Binder design against TonB from Sphingobium

The target is the energy transducer TonB from Sphingobium: MRARYLVLCSSLLLSTGVSARQPGDQLTVIASPEKEMTLEKWQSRTATRLTGSIRRAADQNFDRDATGYTRVEFRLDGEGRPQAVSLAQPSSSPAVDSISLRAVKRMGRLTPLPPQIAASSRFEAWIVVASDALERDAMLRRLRTDHRARMMAQADGDRPVLIASR

The starting minibinder is: QKKPKYRYFEFKLLLADGSEQLVGGSMKYKLDGNKLKFVEYEPVFKNFEDESDEEFLEKLRKLDEELEQ

Backbone model:
């Protein structure tokens, strides 16, 4: 009884601290749980950001004959931005490599994350630049084949089976 | 006949430990001189489990047939 009243008084004692959103103020009025980041909303936002960053990167010094595919690894920093960005698998094209690195480095904050994704996760971006749909699909096939090989090398029974994609 | 030239970008985002695809998208650009002109974007949210090797190879065959027309 008194503890509930004191909690309400603490909320009413909100000076300007509400604007700071400090971690210690968990008893402040918050939006409903339905305003948590969902996987679908995060996927849509992240897809939009990657699309935009790839467009900006491609507008810079693009070699119009350049094609290839890359695998870019990264983690998130404390602000939820890509860090430790590296080419785990470079292409044969400096332009595709540059587009891929810039796109990932410049995509911005990925947080808040949905509950399905840990903040400590290691991410991998596959980026394909192709001159036609057949070449694109062939490059995606190679990426998937290499991915399966890596997963089979790791499959000592600790992980889910390899998942194929487009 | 004159055909416009295109560039196809595709991206997939996943966890490095081999988890499912988290995010994907396809982009199509028209080549206009030294510039890329954005044509369209299509998000791709398929999981890896939704497409078998057989389905992928069939897609390649259909694309080959389409190019011959």
């Amino acid at each position: 009884m008194r503890a509930r009243y004191l909690v309400l008084c603490s909320s009413l004692l909100l000076s300007t601290g509400v604007s700071a959103r400090q971690p210690g103020d968990q008893l402040t009025v918050i939006a409903s749980p339905e305003k948590e980041m969902t996987l679908e909303k995060w996927q849509s936002r992240t897809a939009t950001r990657l699309t935009g960053s790839i467009r900006r990167a491609a507008d810079q010094n693009f070699d119009r004959d350049a094609t290839g595919y890359t695998r870019v690894e990264f983690r998130l920093d404390g602000e939820g931005r890509p860090q430790a960005v590296s080419l785990a698998q470079p292409s044969s094209s400096p332009a595709v490599d540059s587009i891929s690195l810039r796109a990932v480095k410049r995509m911005g904050r990925l947080t808040p994350l949905p509950p399905q994704i840990a903040a400590s996760s290691r991410f991998e971006a596959w980026i394909v630049v192709a001159s036609d749909a057949l070449e694109r699909d062939a490059m995606l096939r190679r990426l998937r084949t290499d991915h399966r090989a890596r997963m089979m090398a790791q499959a000592d029974g600790d992980r889910p089976v390899l998942i194929a994609s487009r | 006949q004159k055909k416009p030239k295109y560039r196809y970008f595709e991206f997939k985002l996943l966890l490095a430990d081999g988890s499912e695809q988290l995010v994907g998208g396809s982009m199509k650009y028209k080549l206009d001189g030294n510039k890329l002109k954005f044509v369209e974007y299509e998000p791709v949210f398929k999981n890896f489990e939704d497409e078998s090797d057989e389905e992928f190879l069939e897609k390649l065959r259909k694309l080959d047939e389409e190019l011959e027309q």

Every structure and binding effect below comes from computer prediction rather than measurement.

1. The binder changes are Y to E at position 8, F to W at 11 and S to M at 26. Y8 touches target S131, D132 and R136, F11 lies against target A47, L50, T51 and I54, and S26 grazes target R136. The result is likely a poorer binder than the parent sequence, here the starting design. E8 forms a salt bridge with target R136, W11 hydrogen-bonds to target T51 and M26 touches target R136, but binder E51 loses its salt bridge to target R144. The new contacts apparently do not cover the losses.

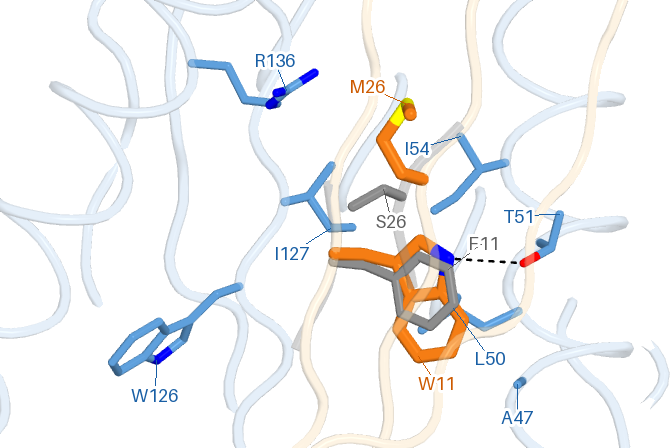
F to W at 11 and S to M at 26 near target A47, L50, T51, I54 and R136, with old side chains gray, new ones orange and target residues blue. Each close-up shows one of several predicted models, with close polar atoms joined by dashes; the description keeps to bonds found in a majority of the models.

2. Next come L to Y at position 13, which sits against target F74, F123 and A125, and F to E at 45, which touches target Q43. The predicted verdict is a severely impaired binder. The model cannot place it reliably. Tyrosine may be too large or polar for leucine's hydrophobic site, though E45 could also be responsible.

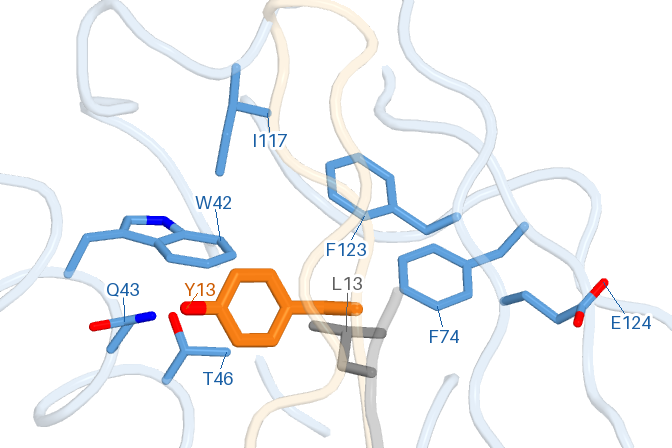
L to Y at 13, overlaid on the parent's pose near target W42, F74 and F123.

3. This variant has L to F at position 36, beside target F62, and D to E at 50, which has no steady contact. Predicted binding strength seems level with the parent sequence. F36 also reaches target A58, with no evident benefit, and E50 stays unengaged. The parent stays.

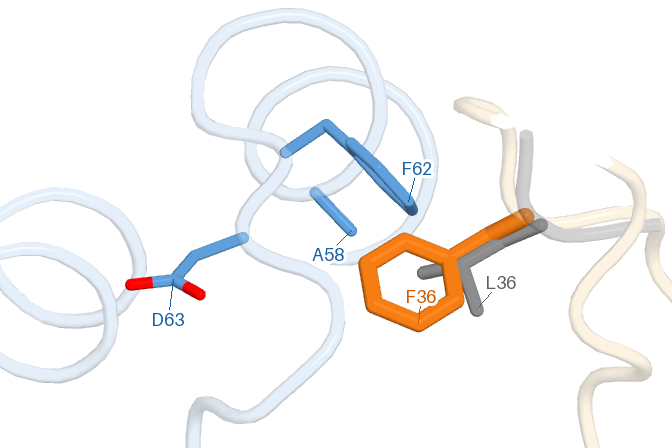
L to F at 36, with target A58, F62 and D63.

4. Here we have Y to I at position 8 and K to N at 12, both in the binder's first strand. Y8 touches target S131, D132 and R136, and K12 touches target W126 and L140. The model says the pair strengthens the interface, so this becomes the parent sequence. I8 and N12 keep their backbone hydrogen bonds to target A130 and W126, while their side chains touch only target D132 and W126, respectively. Removing a positive charge near an arginine-rich target helix might help, but neither change is isolated.

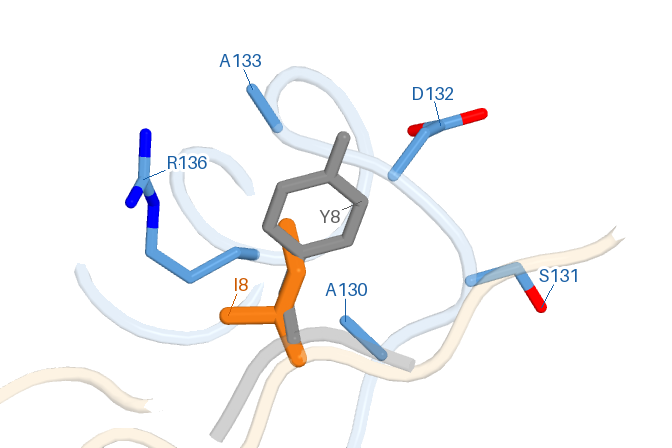
Y to I at 8, with target A130, D132 and R136.

5. The changes are L to K at position 13, against target F74, F123 and A125, and Y to R at 41, against target T51. This is likely a far poorer binder than the parent sequence. The binder shifts: K13 moves to target W126 and H147, R41 has no steady partner, and binder I8 loses its backbone bond to target A130. The hydrophobic site probably rejects a charge.

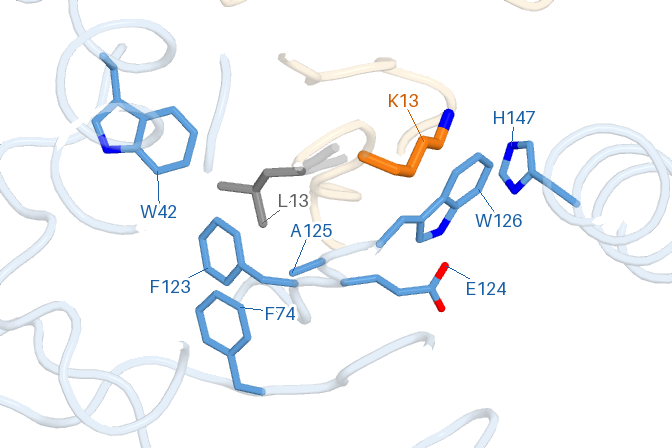
L to K at 13, with target F74, F123, W126 and H147.

6. Take E to L at position 10 with L to E at 36. E10 forms a salt bridge with target R136 and touches target L140, while L36 touches target R64. The computed verdict is a badly impaired binder. No dependable binding arrangement emerges. A charge at 36 could disturb the binder's fold or its interface, but the two changes are not separated here.

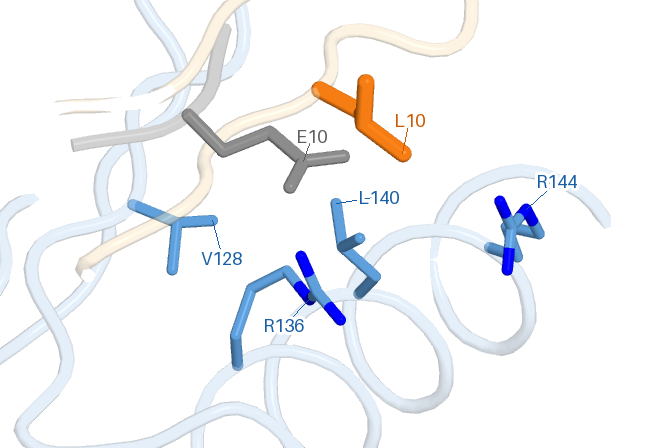
E to L at 10, overlaid on the parent's pose near target V128, R136 and L140.

7. This variant combines E to V at position 10, the salt-bridge partner of target R136, with N to V at 12, against target W126. Predicted binding seems weaker than for the parent sequence. Both valines keep their backbone hydrogen bonds, but the salt bridge is gone. V10 may be too short to compensate, or V12 may carry the cost.

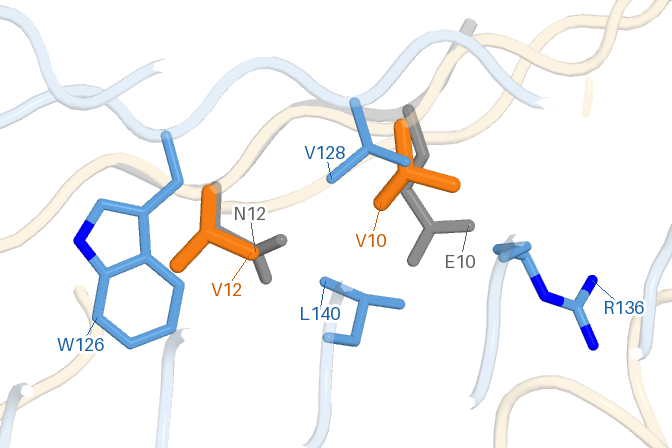
E to V at 10 and N to V at 12, with target W126, V128, R136 and L140.

8. Now E to L at position 10, again facing target R136 and L140, comes with L to Y at 14, which touches target E124, W126 and H147. The model says the interface holds up about equally well, and the parent stays. L10 adds side-chain contact with target V128, while Y14 still meets target W126 and H147. Hydrophobic packing plausibly replaces the salt bridge, which points to E36 as the likelier problem in variant 6.

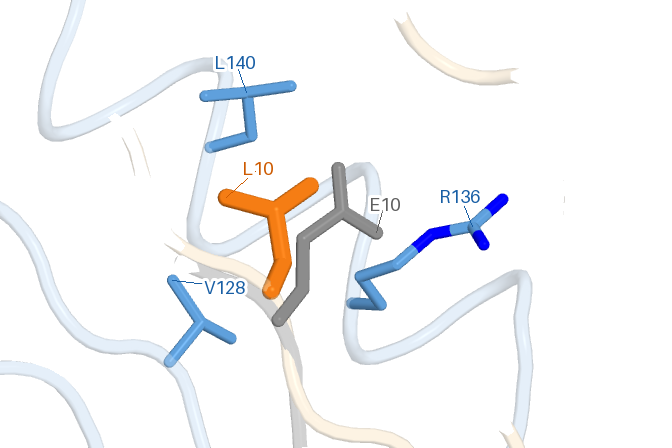
E to L at 10, with target V128, R136 and L140.

9. The changes are I to A at position 8, beside target D132, and L to V at 60, which has no steady contact. The binder is likely much poorer than the parent sequence. Yet A8 keeps its backbone bond and adds target R136, and V60 reaches target L134 and D137. These contacts do not explain the drop, although smaller side chains might loosen the binder's own packing.

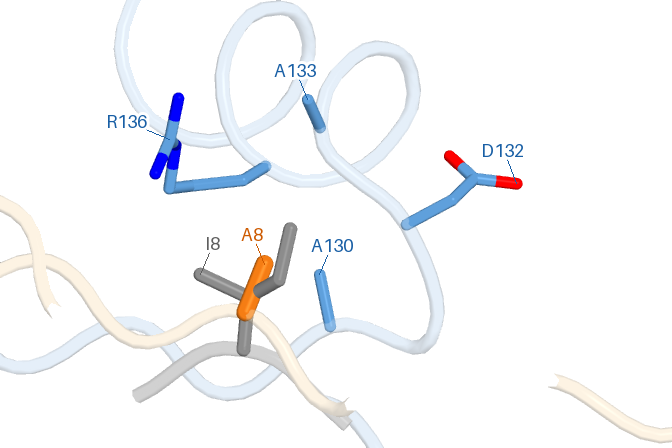
I to A at 8, with target A130, D132 and R136.

10. Here I to L at position 8, beside target D132, joins V to I at 23, against target W42, Q43, T46 and A47. The predicted verdict is an impaired binder. L8 adds target A133 and I23 keeps the same neighbors, but binder F11 loses target A47. The extra bulk at 23 may nudge it away.

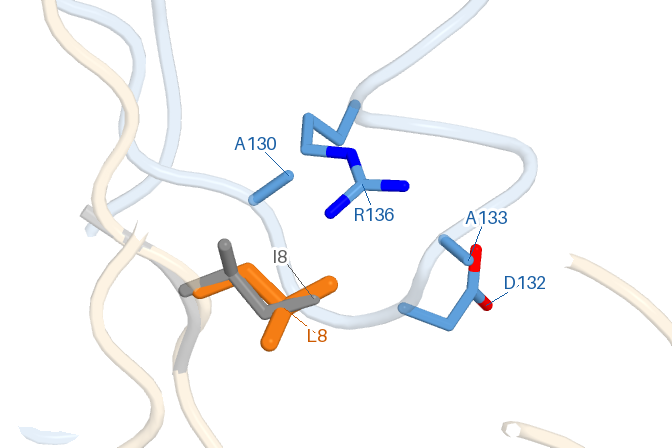
I to L at 8, with target A130, D132 and A133.

11. Next are I to V at position 8, beside target D132, and D to W at 17, a loop residue that brushes target M151. Computed binding strength seems far below that of the parent sequence. V8 adds target R136 and W17 meets target R122, while binder A16 loses target E124. A bulky tryptophan may distort the loop, though the shorter V8 could contribute.

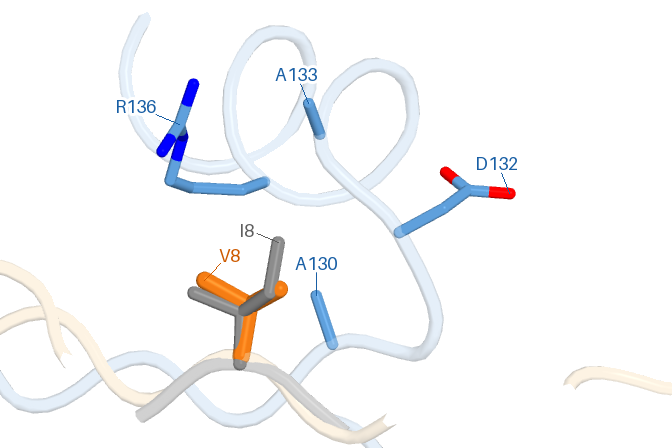
I to V at 8, with target A130, D132 and R136.

12. This variant has Y to L at position 6, F to E at 11 and G to R at 18. Y6 grazes target A130 and S131, F11 lies against target A47, L50, T51 and I54, and the G18 backbone bonds to target H147. The model says the interface is greatly weakened. L6 and R18 behave much like their predecessors, whereas E11 loses target A47 and hydrogen-bonds to target T51. One hydrogen bond probably cannot pay for putting a charge on this largely hydrophobic helix face.

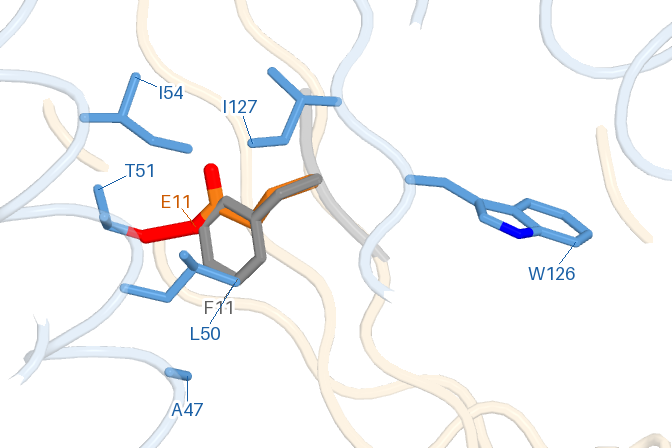
F to E at 11, with target A47, L50, T51 and I54.

13. The changes are L to E at position 13, L to M at 22 and L to M at 31. L13 sits against target F74, F123 and A125, L22 touches target W42, and L31 skims target R64 and D65. This is likely a far poorer binder than the parent sequence. The model finds no convincing placement. The methionines are conservative, so the charge at 13 is the main suspect, echoing variant 5.

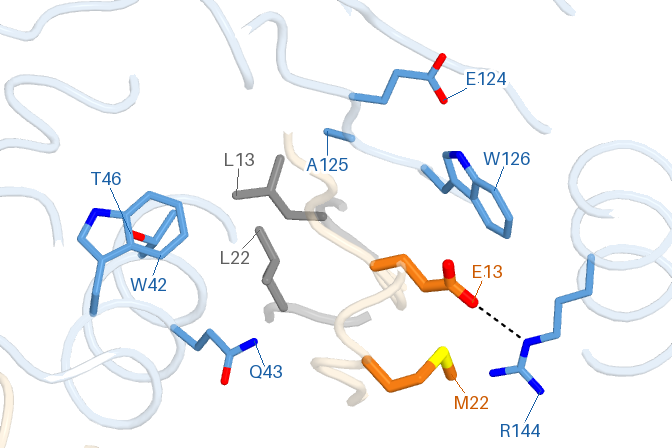
L to E at 13 and L to M at 22, with target W42, Q43, A125 and W126.

14. Consider Y to Q at position 6, L to Q at 22 and Y to F at 41. Y6 lightly contacts target A130 and S131, L22 touches target W42, and Y41 touches target T51. The computed verdict is a heavily impaired binder. Q6 stays peripheral and F41 keeps its contact. Q22 retains a backbone bond to target Q43 but leaves target W42, suggesting that this tryptophan needs a hydrophobic partner.

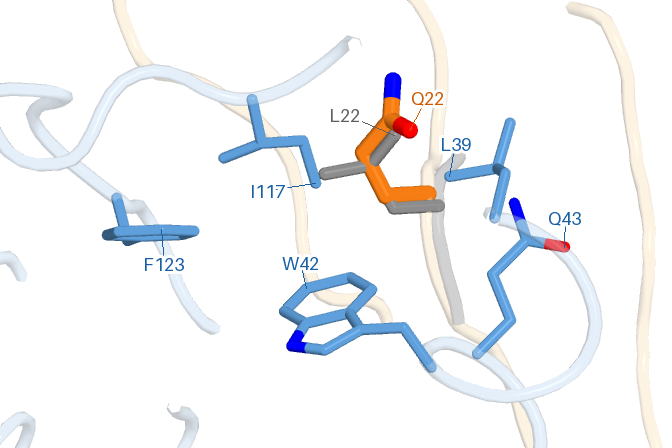
L to Q at 22, with target W42, Q43, I117 and F123.

15. Here F to I at position 11, against target A47, L50, T51 and I54, comes with L to H at 57, which has no steady contact. Predicted binding seems weaker than for the parent sequence. I11 gains target I127 but loses target A47 and T51, and H57 stays unengaged. Isoleucine may cover this helix face less well than a flat ring.

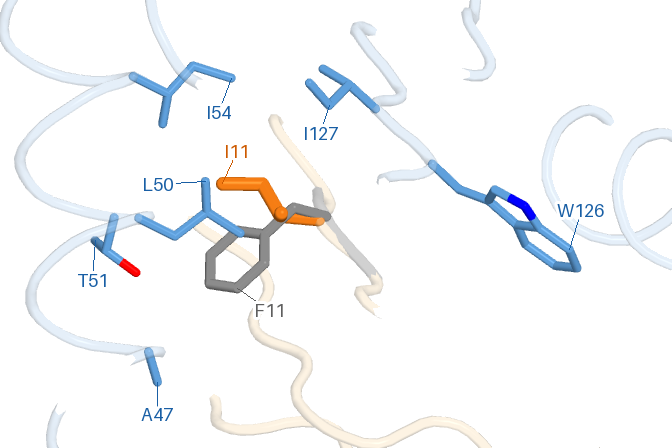
F to I at 11, with target L50, I54 and I127.

16. This variant has R to K at position 7, E to L at 10 and G to K at 18. R7 hydrogen-bonds to the target backbone at R64 and D65, with further contacts including a salt bridge to D65. E10 pairs with target R136, and the G18 backbone bonds to target H147. The model says these changes strengthen the interface, and the variant becomes the parent sequence. K7 bonds to the target backbone at D63, R64 and A66, L10 lies against target V128, R136 and L140, and K18 keeps its backbone bond. Lysine's compact charged tip may suit that loop's carbonyls, but the credit cannot be divided.

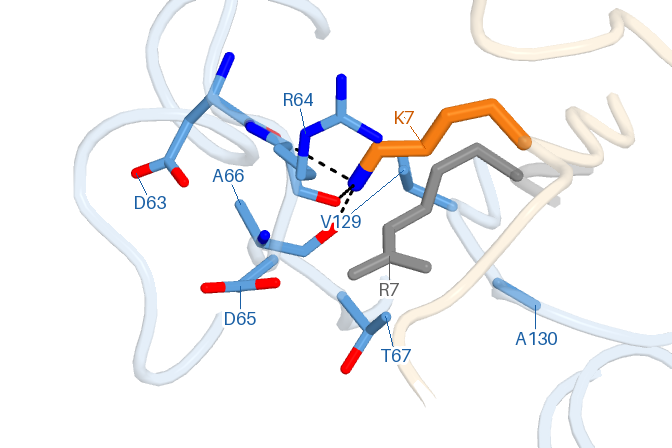
R to K at 7, with target D63, R64, A66 and V129.

17. The changes are L to I at position 14, S to G at 19 and M to I at 27. L14 touches target E124, W126 and H147, S19 grazes target H147 and M151, and M27 touches target T51 and I54. The binder is likely on par with the parent sequence, which stays. I14 loses target H147, I27 loses target I54, and G19 remains marginal. A new salt bridge from binder D17 to target R122 may offset the losses.

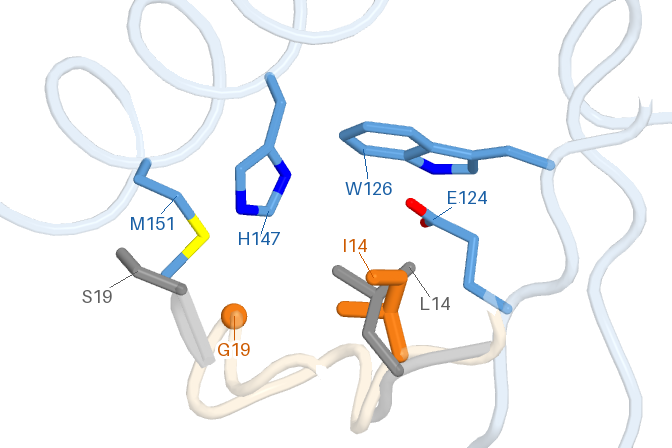
L to I at 14 and S to G at 19, with target E124, W126, H147 and M151.

18. Here we have A to L at position 16, against target R122, and L to F at 57, which has no steady contact. The predicted verdict is an impaired binder. L16 adds target E73 and E124, and F57 reaches target D137, L140, R141 and R144. Most of these partners are charged, so covering them with hydrophobic groups may cost more than it returns.

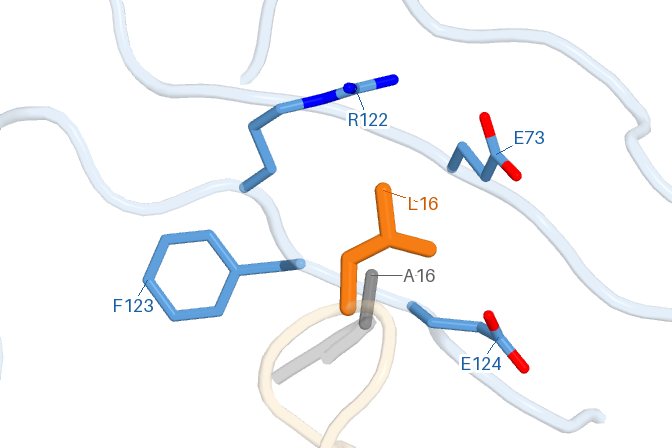
A to L at 16, with target E73, R122 and E124.

The best design is variant 16, which carries K7, I8, L10, N12 and K18 and is predicted to bind far better than the start: QKKPKYKIFLFNLLLADKSEQLVGGSMKYKLDGNKLKFVEYEPVFKNFEDESDEEFLEKLRKLDEELEQ

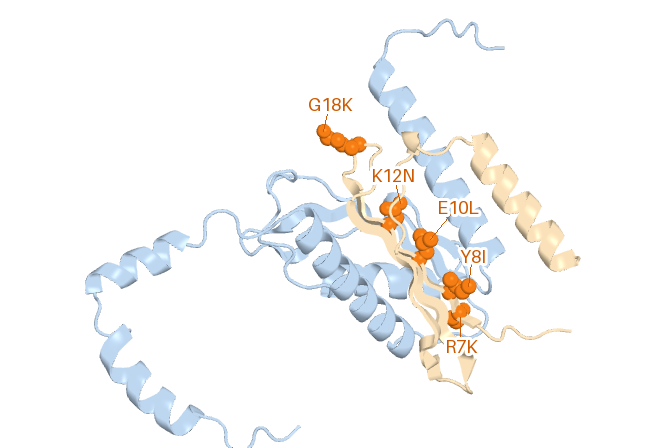
The final complex, with the target pale blue, the binder pale orange and the side chains that differ from the start as orange spheres.

The predictions favor a binder strand that pairs with the target's edge strand, with binder positions 8, 10, 12, 14 and 16 making backbone hydrogen bonds to target A130, V128, W126, E124 and R122. They also favor hydrophobic side chains alongside: binder F9 and F11 against the target helix around I54, L13 against target F74 and F123, and L22 and V23 against target W42. Isoleucine at 8, leucine at 10 and asparagine at 12 fare well together, as does lysine at 7 facing the target's loop backbone. At the rim, binder E42, E51 and D53 meet target arginines, and positions 14, 27 and 36 tolerate some hydrophobic swaps.

The predictions disfavor charge at 11, 13 and 36, tyrosine at 13, a polar residue at 22 and extra bulk at 16 or 17, though each was tested alongside other changes. Extra contacts alone do not reliably improve predicted binding.